Interviewer: This site on a bacterial lysozyme mixes acidic and basic side chains with hydrophobic patches. How does a small helical binder satisfy those charges while covering the greasy surfaces?

The target is: MNGTNGTQKGRRINAAGMAILKEREGLFLEAYKCPAGVWTIGYGCTKGIRPGMKITEAEAEEMLRKELAEFEERVEQTLSHIPLNDNQFSALVSLTYNCGPEPIAPGKVIRRCLEKRDYRGAAEGFLLWNKVGQRVLPGLVKRREMEKKLFLSEV

The starting binder, our first reference, is: MSELDELFEEAQEAFEERVGEEDAELLFEFFEERIARRYFALKRIIKDEDALEVFAVYFIRNFLSQMIEELEEDPEFIRELLEYLKELRER

A model of the two together, with the target as the first chain:
């Protein structure tokens, strides 16, 4: 839809990237309490969520879009000197939404590969972000493979 | 075997025993994503790697212990969550 607040000024994740986030986060239209004690709703939103809160699917998407803006801006600014097609940009936004900005920080494999325009090496670098501590988590492996596939997909 | 490995394996065995291998995998995949997101959020603010490890082990132990406790004390809640997660996969 046409941007509600001038979205043309910032680059946005595409539909394929949004699909990854929606699939991996799942959609909950009523607030639930994660076992860690954090109230959660929509596509995994935790900010300002209260018991008994209910939302529509449209509201859940709007909340996700609002949370994504920070990461879209971070990827765009951090990598402004590196050509990225829309799939590459979107995969990086998905990755940083999940892991924070560390994967694209100076010196990290993804960043070093991007600086050399080695996009295939950068894609492989996604697979390095599948651990908590030293333990590889199967769910993260699946999520990183989805993001890598998007990164390598033709626009 | 690390302490985190032992914690995850123990929890997974407990889930498999209660709901079967296939459903346990679904639950664990969902909860692993929640654990990972919180871990990455902490990693963003705790730069001392030793401190991060100590804190991560602490919260993950508590998280997984609560999951196991729910399996034992409220299996209907777990079955309802499973139903919901299966429905979400179809969307």
């Amino acid at each position: 839809m046409n941007g509600t607040n001038g979205t043309q000024k910032g680059r946005r994740i595409n539909a394929a990237g949004m699909a990854i986030l929606k699939e991996r986060e799942g959609l909950f239209l009523e607030a639930y309490k994660c076992p860690a004690g954090v109230w959660t709703i929509g596509y995994g939103c935790t900010k300002g969520i209260r018991p008994g809160m209910k939302i529509t699917e449209a509201e859940a998407e709007e909340m996700l879009r609002k949370e994504l803006a920070e990461f879209e801006e971070r990827v765009e600014q951090t990598l402004s000197h590196i050509p990225l097609n829309d799939n590459q940009f979107s995969a990086l936004v998905s990755l940083t939404y999940n892991c924070g900005p560390e994967p694209i920080a100076p010196g990290k494999v993804i960043r070093r590969c991007l600086e050399k325009r080695d996009y295939r090496g950068a894609a492989e670098g996604f697979l390095l972000w599948n651990k908590v501590g030293q333990r590889v988590l199967p769910g993260l492996v699946k999520r990183r493979e989805m993001e890598k596939k998007l990164f390598l997909s033709e626009v | 075997m690390s302490e985190l490995d032992e914690l995850f394996e123990e929890a997974q065995e407990a889930f498999e025993e209660r709901v079967g291998e296939e459903d346990a995998e679904l639950l664990f995949e969902f909860f692993e994503e929640r654990i990972a997101r919180r871990y990455f959020a902490l990693k963003r603010i705790i730069k001392d790697e030793d401190a991060l490890e100590v804190f991560a082990v602490y919260f993950i132990r508590n998280f997984l212990s609560q999951m196991i406790e729910e399996l034992e004390e409220d299996p209907e809640f777990i079955r309802e969550l499973l139903e919901y997660l299966k429905e979400l996969r179809e969307r």

Designer: Largely by laying its second helix along the site. All structures and outcomes here are computed, so they are plausible but untested.

Interviewer: Binder Arg34 hydrogen-bonds to target Tyr32 and the Glu25 backbone; binder Phe40 rests on target Cys99 and Leu140. Which binds more strongly, R34A+F40M or the reference?

Designer: The reference, by a wide predicted margin. The variant has no reliable placement. Alanine cannot make those bonds, but either swap could be responsible.

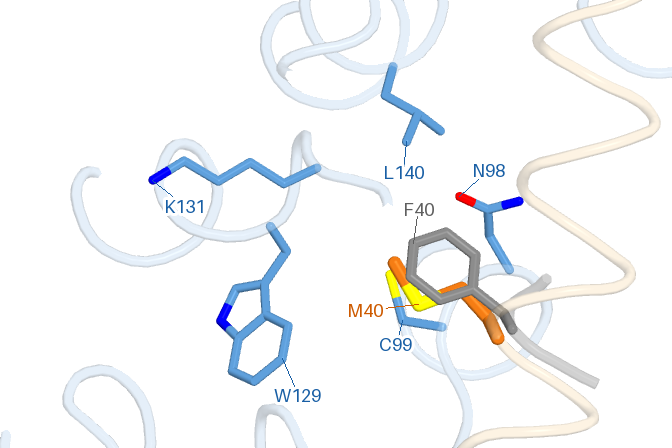
F40M near target Cys99 and Leu140, with the old side chain gray, the new orange and target residues blue. Dashes in these pictures mark polar contacts in a single prediction; a bond that most other predictions lack is treated as absent in the text.

Interviewer: Binder Asp5 and Lys43 pair with target Arg135 and Glu102, while binder Tyr39 and Met67 touch target Val132 and Pro35, respectively. Does binding survive D5W+Y39V+K43H+M67Y intact?

Designer: No, predicted binding weakens sharply, with no convincing arrangement. Giving up charge pairs while reshaping the packing may be too much.

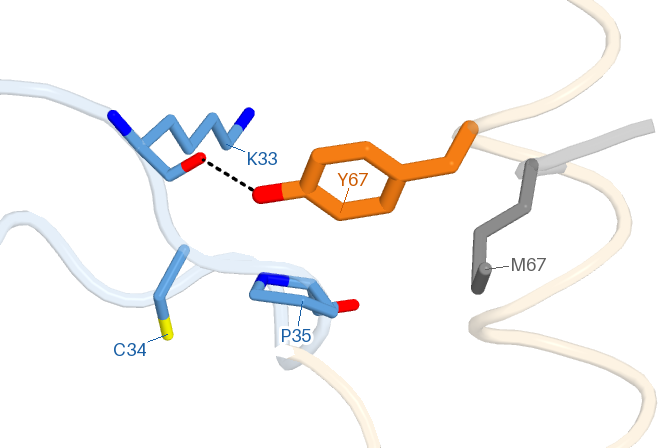
M67Y beside target Pro35.

Interviewer: Binder Glu33 pairs with target Arg24 and Arg143. Binder Arg37 pairs with target Glu25 and Glu67 and bonds to Tyr97. How is binding affected by D5N+E33Y+R37H+K43E?

Designer: Negatively, in the model. Binder Asn5 and Tyr33 hydrogen-bond to target arginines, but His37 only grazes the target and Glu43 loses hold. The missing salt bridges probably matter.

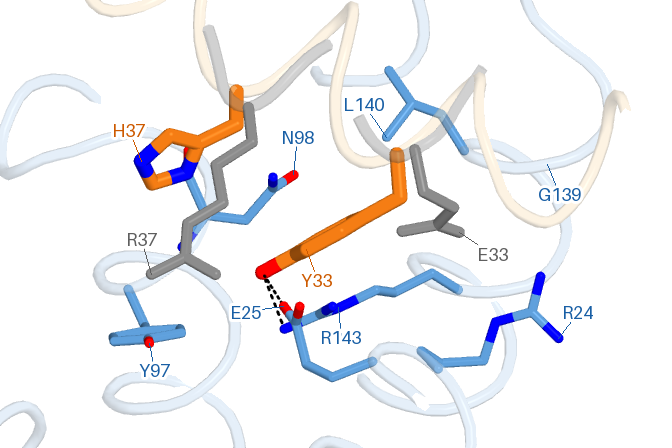
E33Y+R37H near target Arg24, Tyr97 and Arg143.

Interviewer: Binder Leu4 skims target Val132. Is the binder improved by L4R+R37L, which also replaces that well-connected arginine?

Designer: It appears not; predicted binding is far worse. Binder Arg4 meets target Gln134 and binder Leu37 meets target Asn98. Leucine cannot satisfy the nearby acids, a likely cause.

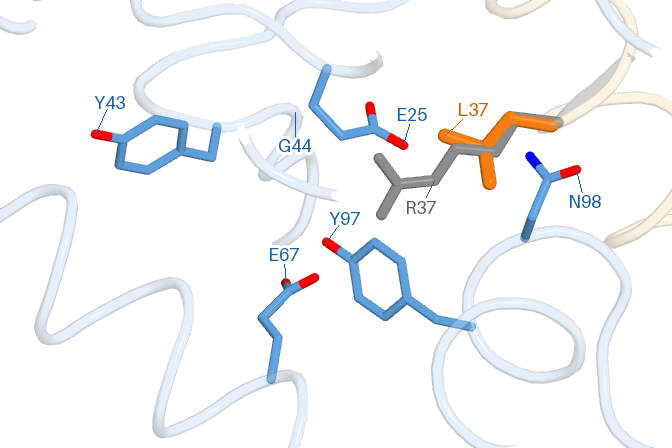
R37L near target Glu25, Glu67 and Asn98.

Interviewer: Binder Phe31 lies against target Pro35, and binder Leu85 brushes target Phe28. What happens with D5E+F31Q+R34F+L85F?

Designer: Binding is predicted to deteriorate badly. Binder Glu5 hardly reaches target Arg135, and the other new residues make no lasting contact. A phenyl ring apparently cannot replace arginine's polar bonds.

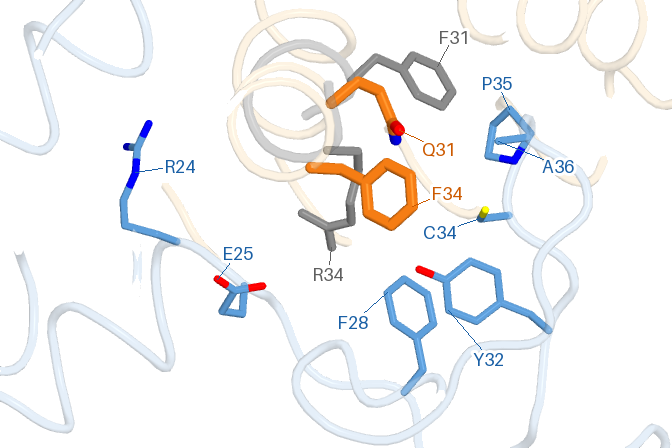
R34F+F31Q near target Tyr32 and Pro35.

Interviewer: Binder Ala36 sits against target Leu140, and binder Leu88 against target Gly26. Would R34Y+A36I+F40L+L88F hurt?

Designer: Yes, it's predicted to hurt greatly. No dependable complex emerges, so crowding at binder position 36 is only a guess.

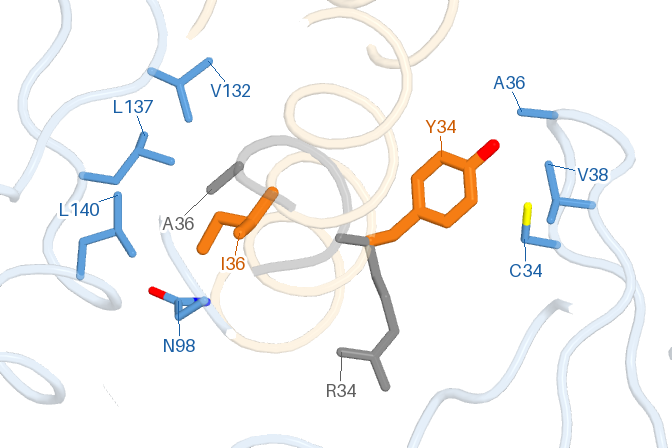
R34Y+A36I near target Cys34 and Leu140.

Interviewer: Rank D5E+R34H, altering the binder's links to target Arg135, Glu25 and Tyr32, against the reference.

Designer: The reference should bind more strongly. Binder Glu5 keeps the salt bridge, while binder His34 scarcely touches target Tyr32. That points toward losing arginine's reach and charge.

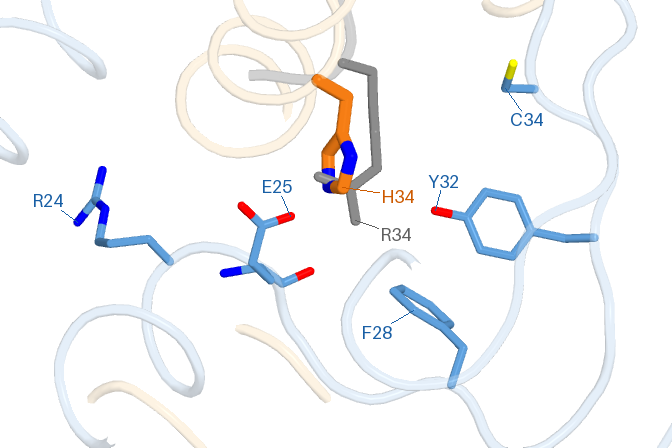
R34H near target Glu25 and Tyr32.

Interviewer: Binder Glu25 grazes target Lys142; binder Glu32 contacts target Leu137 and bonds to the Gly139 backbone. Does binding survive E25Q+E32A?

Designer: No, it weakens in the prediction. Binder Gln25 makes no steady contact, and binder Ala32 loses the backbone bond and most packing, plausibly the greater cost.

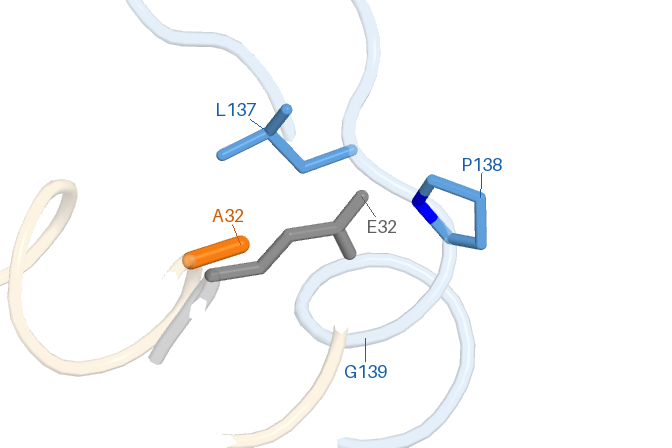
E32A beside target Leu137 and Gly139.

Interviewer: Binder Ile60 lightly touches target Val132, and binder Met67 meets target Pro35. How does I60L+M67H affect binding?

Designer: Negatively, by prediction. Binder His67 still meets the proline, but Leu60 loses touch. Binder contacts with target Tyr32 and Cys34 also fade, suggesting a shifted fit.

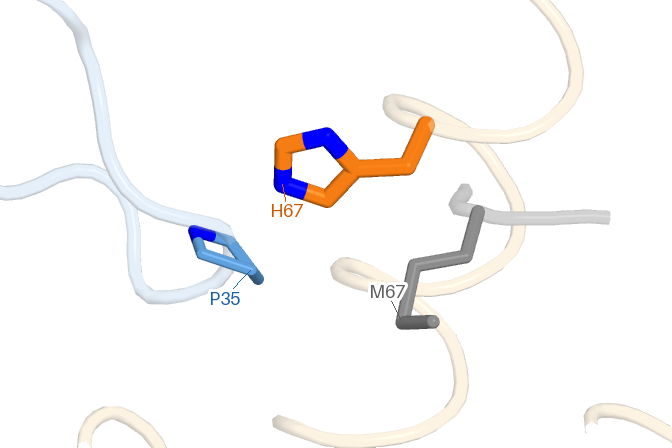
M67H beside target Pro35.

Interviewer: Binder Glu9 just reaches target Arg135. Is E9R+E33D+R34L+L85I, which also revisits the second helix's polar contacts, an improvement?

Designer: Apparently not; modelled binding falls steeply. Binder Asp33 keeps its salt bridges, but Arg9 and Ile85 lack steady partners, and Leu34 makes no hydrogen bonds. Losing Arg34 is again a suspect.

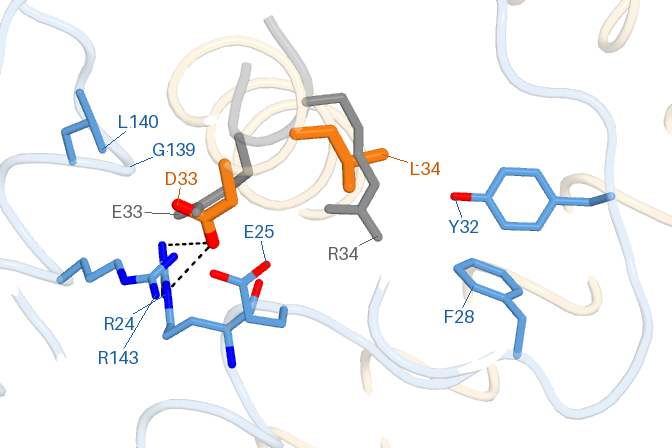
E33D+R34L near target Arg24, Tyr32 and Arg143.

Interviewer: Binder Arg44 pairs with target Glu70 and leans on Pro101. What happens when D5L+R44Q replaces both it and the acid facing target Arg135?

Designer: Predicted binding stays about level. Both new residues retain packing, and binder Glu32 now pairs with target Arg135, perhaps compensating. The original salt bridges look dispensable here, though the reference stays.

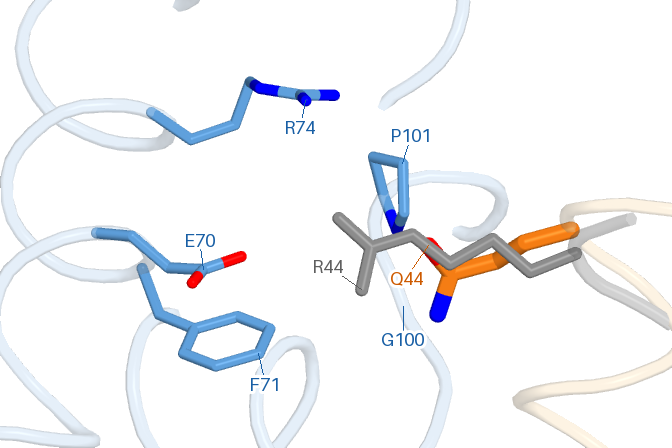
R44Q near target Glu70 and Pro101.

Interviewer: Binder Phe59 has no steady contact; binder Tyr84 bonds to the target Leu27 backbone and touches Phe28. Would F59Y+Y84T hurt?

Designer: No, the model suggests no real effect. Binder Thr84 still touches target Phe28, and binder Tyr59 reaches target Ala36, possibly offsetting the lost bond. Neither swap is kept.

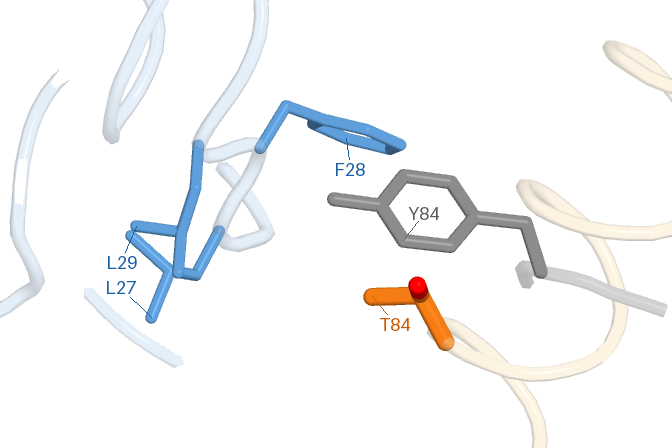
Y84T near target Leu27 and Phe28.

Interviewer: Binder Phe30 covers target Phe28 and Tyr32. Binder Phe63 spans target Cys34 to Ala36, which binder Gln66 grazes. Which is stronger, F30I+E32D+F63L+Q66N or the reference?

Designer: The reference is predicted to be much stronger. Binder Asp32 preserves the old contacts and Asn66 stays marginal, but Ile30 and Leu63 cover less surface. Removing the aromatic rings probably costs most.

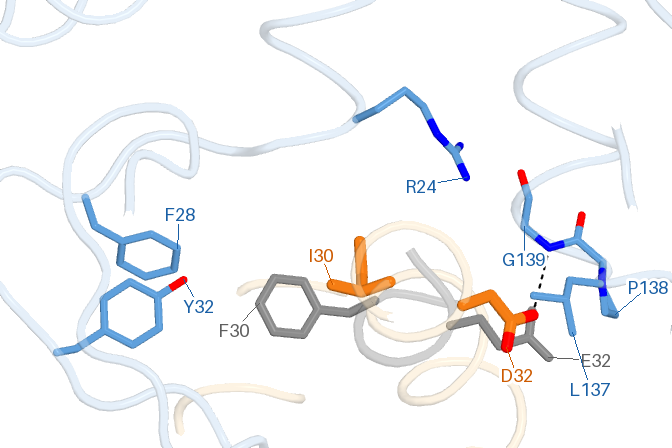
E32D+F30I near target Phe28, Tyr32 and Gly139.

Interviewer: Binder Glu29 pairs with target Arg24 and Lys142, and binder Lys43 with target Glu102. Does binding survive E29D+K43R?

Designer: Yes, and it's predicted to improve, making this the new reference. Binder Asp29 keeps only the pairing with target Arg24. Binder Arg43 adds packing to its salt bridge, despite target Lys108 nearby. Its broader charged head may help, though neither swap is isolated.

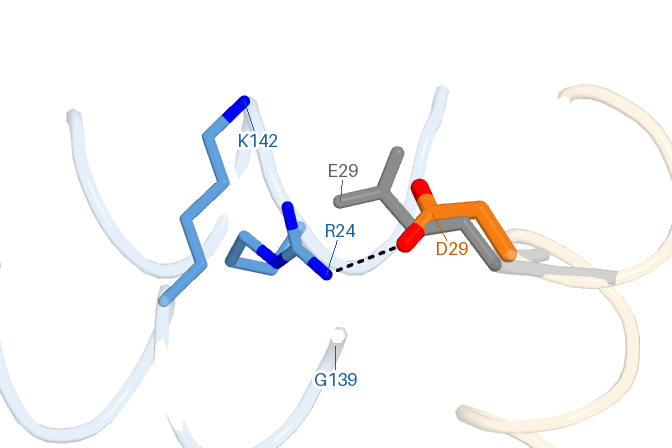
E29D near target Arg24 and Lys142.

Interviewer: Binder Arg34 now also forms a salt bridge with target Glu25. Binder Leu4, Phe63 and Tyr84 lie against target Val132, Pro35 and Phe28, respectively. How does L4I+R34I+F63W+Y84I affect binding?

Designer: Negatively, the model says. Binder Ile4 and Ile84 find packing, but Ile34 disengages and Trp63 makes only glancing contact. Greasier or bigger side chains apparently need not fit better.

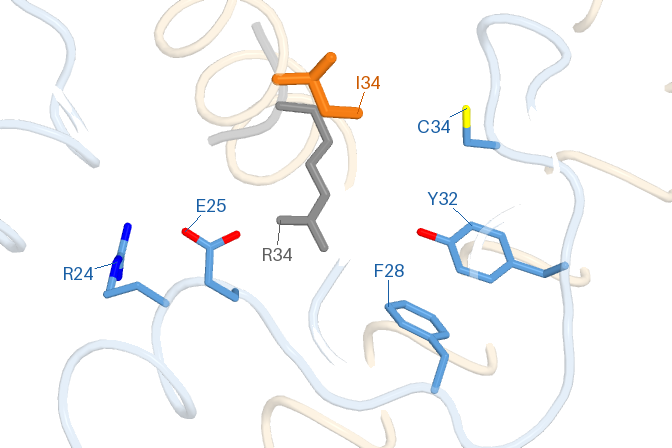
R34I near target Glu25 and Tyr32.

Interviewer: Binder Glu33 still pairs with target Arg24 and Arg143, and binder Tyr39 bonds to the target Gly133 backbone. Does E33R+Y39W improve the binder?

Designer: It appears not; predicted binding worsens. Binder Arg33 bonds to the backbone of target Arg24 but faces its positive charge, and binder Trp39 packs without the hydrogen bond. Both may contribute.

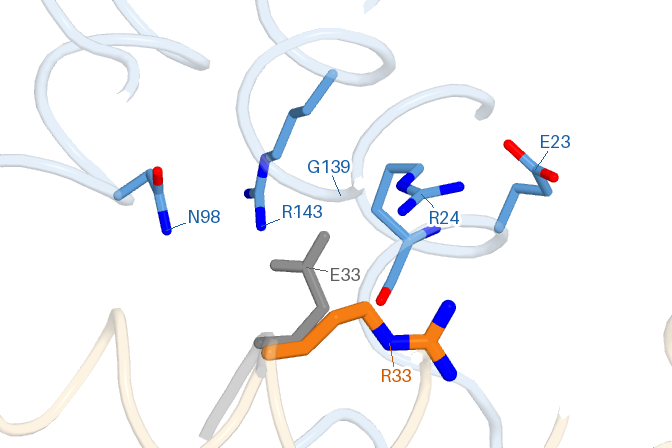
E33R near target Arg24 and Arg143.

Interviewer: Binder Leu81 contacts target Phe28, and binder Leu88 now just skims target Gly26 and Leu27. What happens with E32D+E33N+L81F+L88Q, which also changes the acids facing target Leu137 and Arg143?

Designer: Binding is predicted to improve, so these swaps are kept. Binder Phe81 spreads across target Phe28, Tyr32 and Pro35. Binder Gln88 and Asp32 bond to the backbones of target Leu27 and Gly139, respectively, and binder Asn33 to target Arg143. Broader packing and new hydrogen bonds may outweigh the lost salt bridges, though the credit cannot be divided.

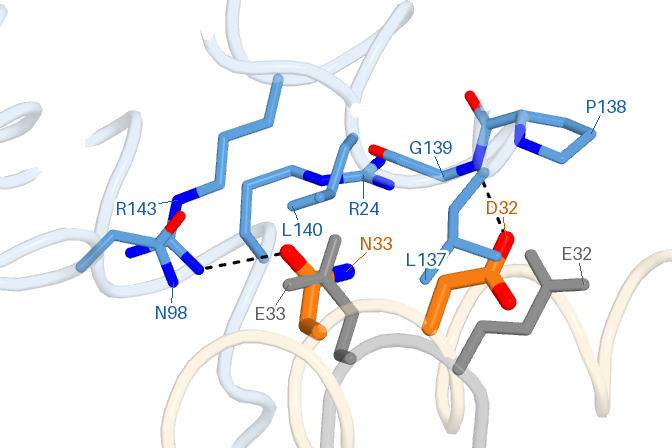
E33N+E32D near target Leu137, Gly139 and Arg143.

Interviewer: Which design comes out best overall?

Designer: The one carrying E29D+E32D+E33N+K43R+L81F+L88Q, whose interface is confidently modelled and predicted to bind better than the start.

Its sequence is: MSELDELFEEAQEAFEERVGEEDAELLFDFFDNRIARRYFALRRIIKDEDALEVFAVYFIRNFLSQMIEELEEDPEFIREFLEYLKEQRER

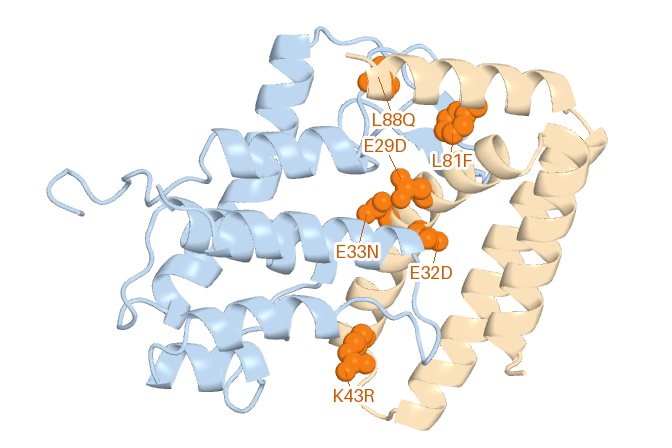
The final complex, with the target pale blue, the binder pale orange and changed side chains as orange spheres.

Interviewer: What does this target want from a binder?

Designer: The predictions favor binder Arg34 and Arg37 facing target Glu25. Every variant replacing either fares worse, though always alongside other swaps. They also favor binder Arg43 against target Glu102, aspartate at 29 by target Arg24 and Lys142, and hydrogen-bonding side chains at binder positions 32, 33 and 88.

For packing, they favor phenylalanines at binder positions 30, 63 and 81 over the target's Phe28 to Ala36 stretch, with binder Tyr39 on target Val132 and binder Phe40 on target Cys99. Binder positions 5, 44 and 84 look more forgiving. The things to avoid appear to be hydrophobic replacements for the central arginines, positive charge at 33, and trading away aromatic coverage.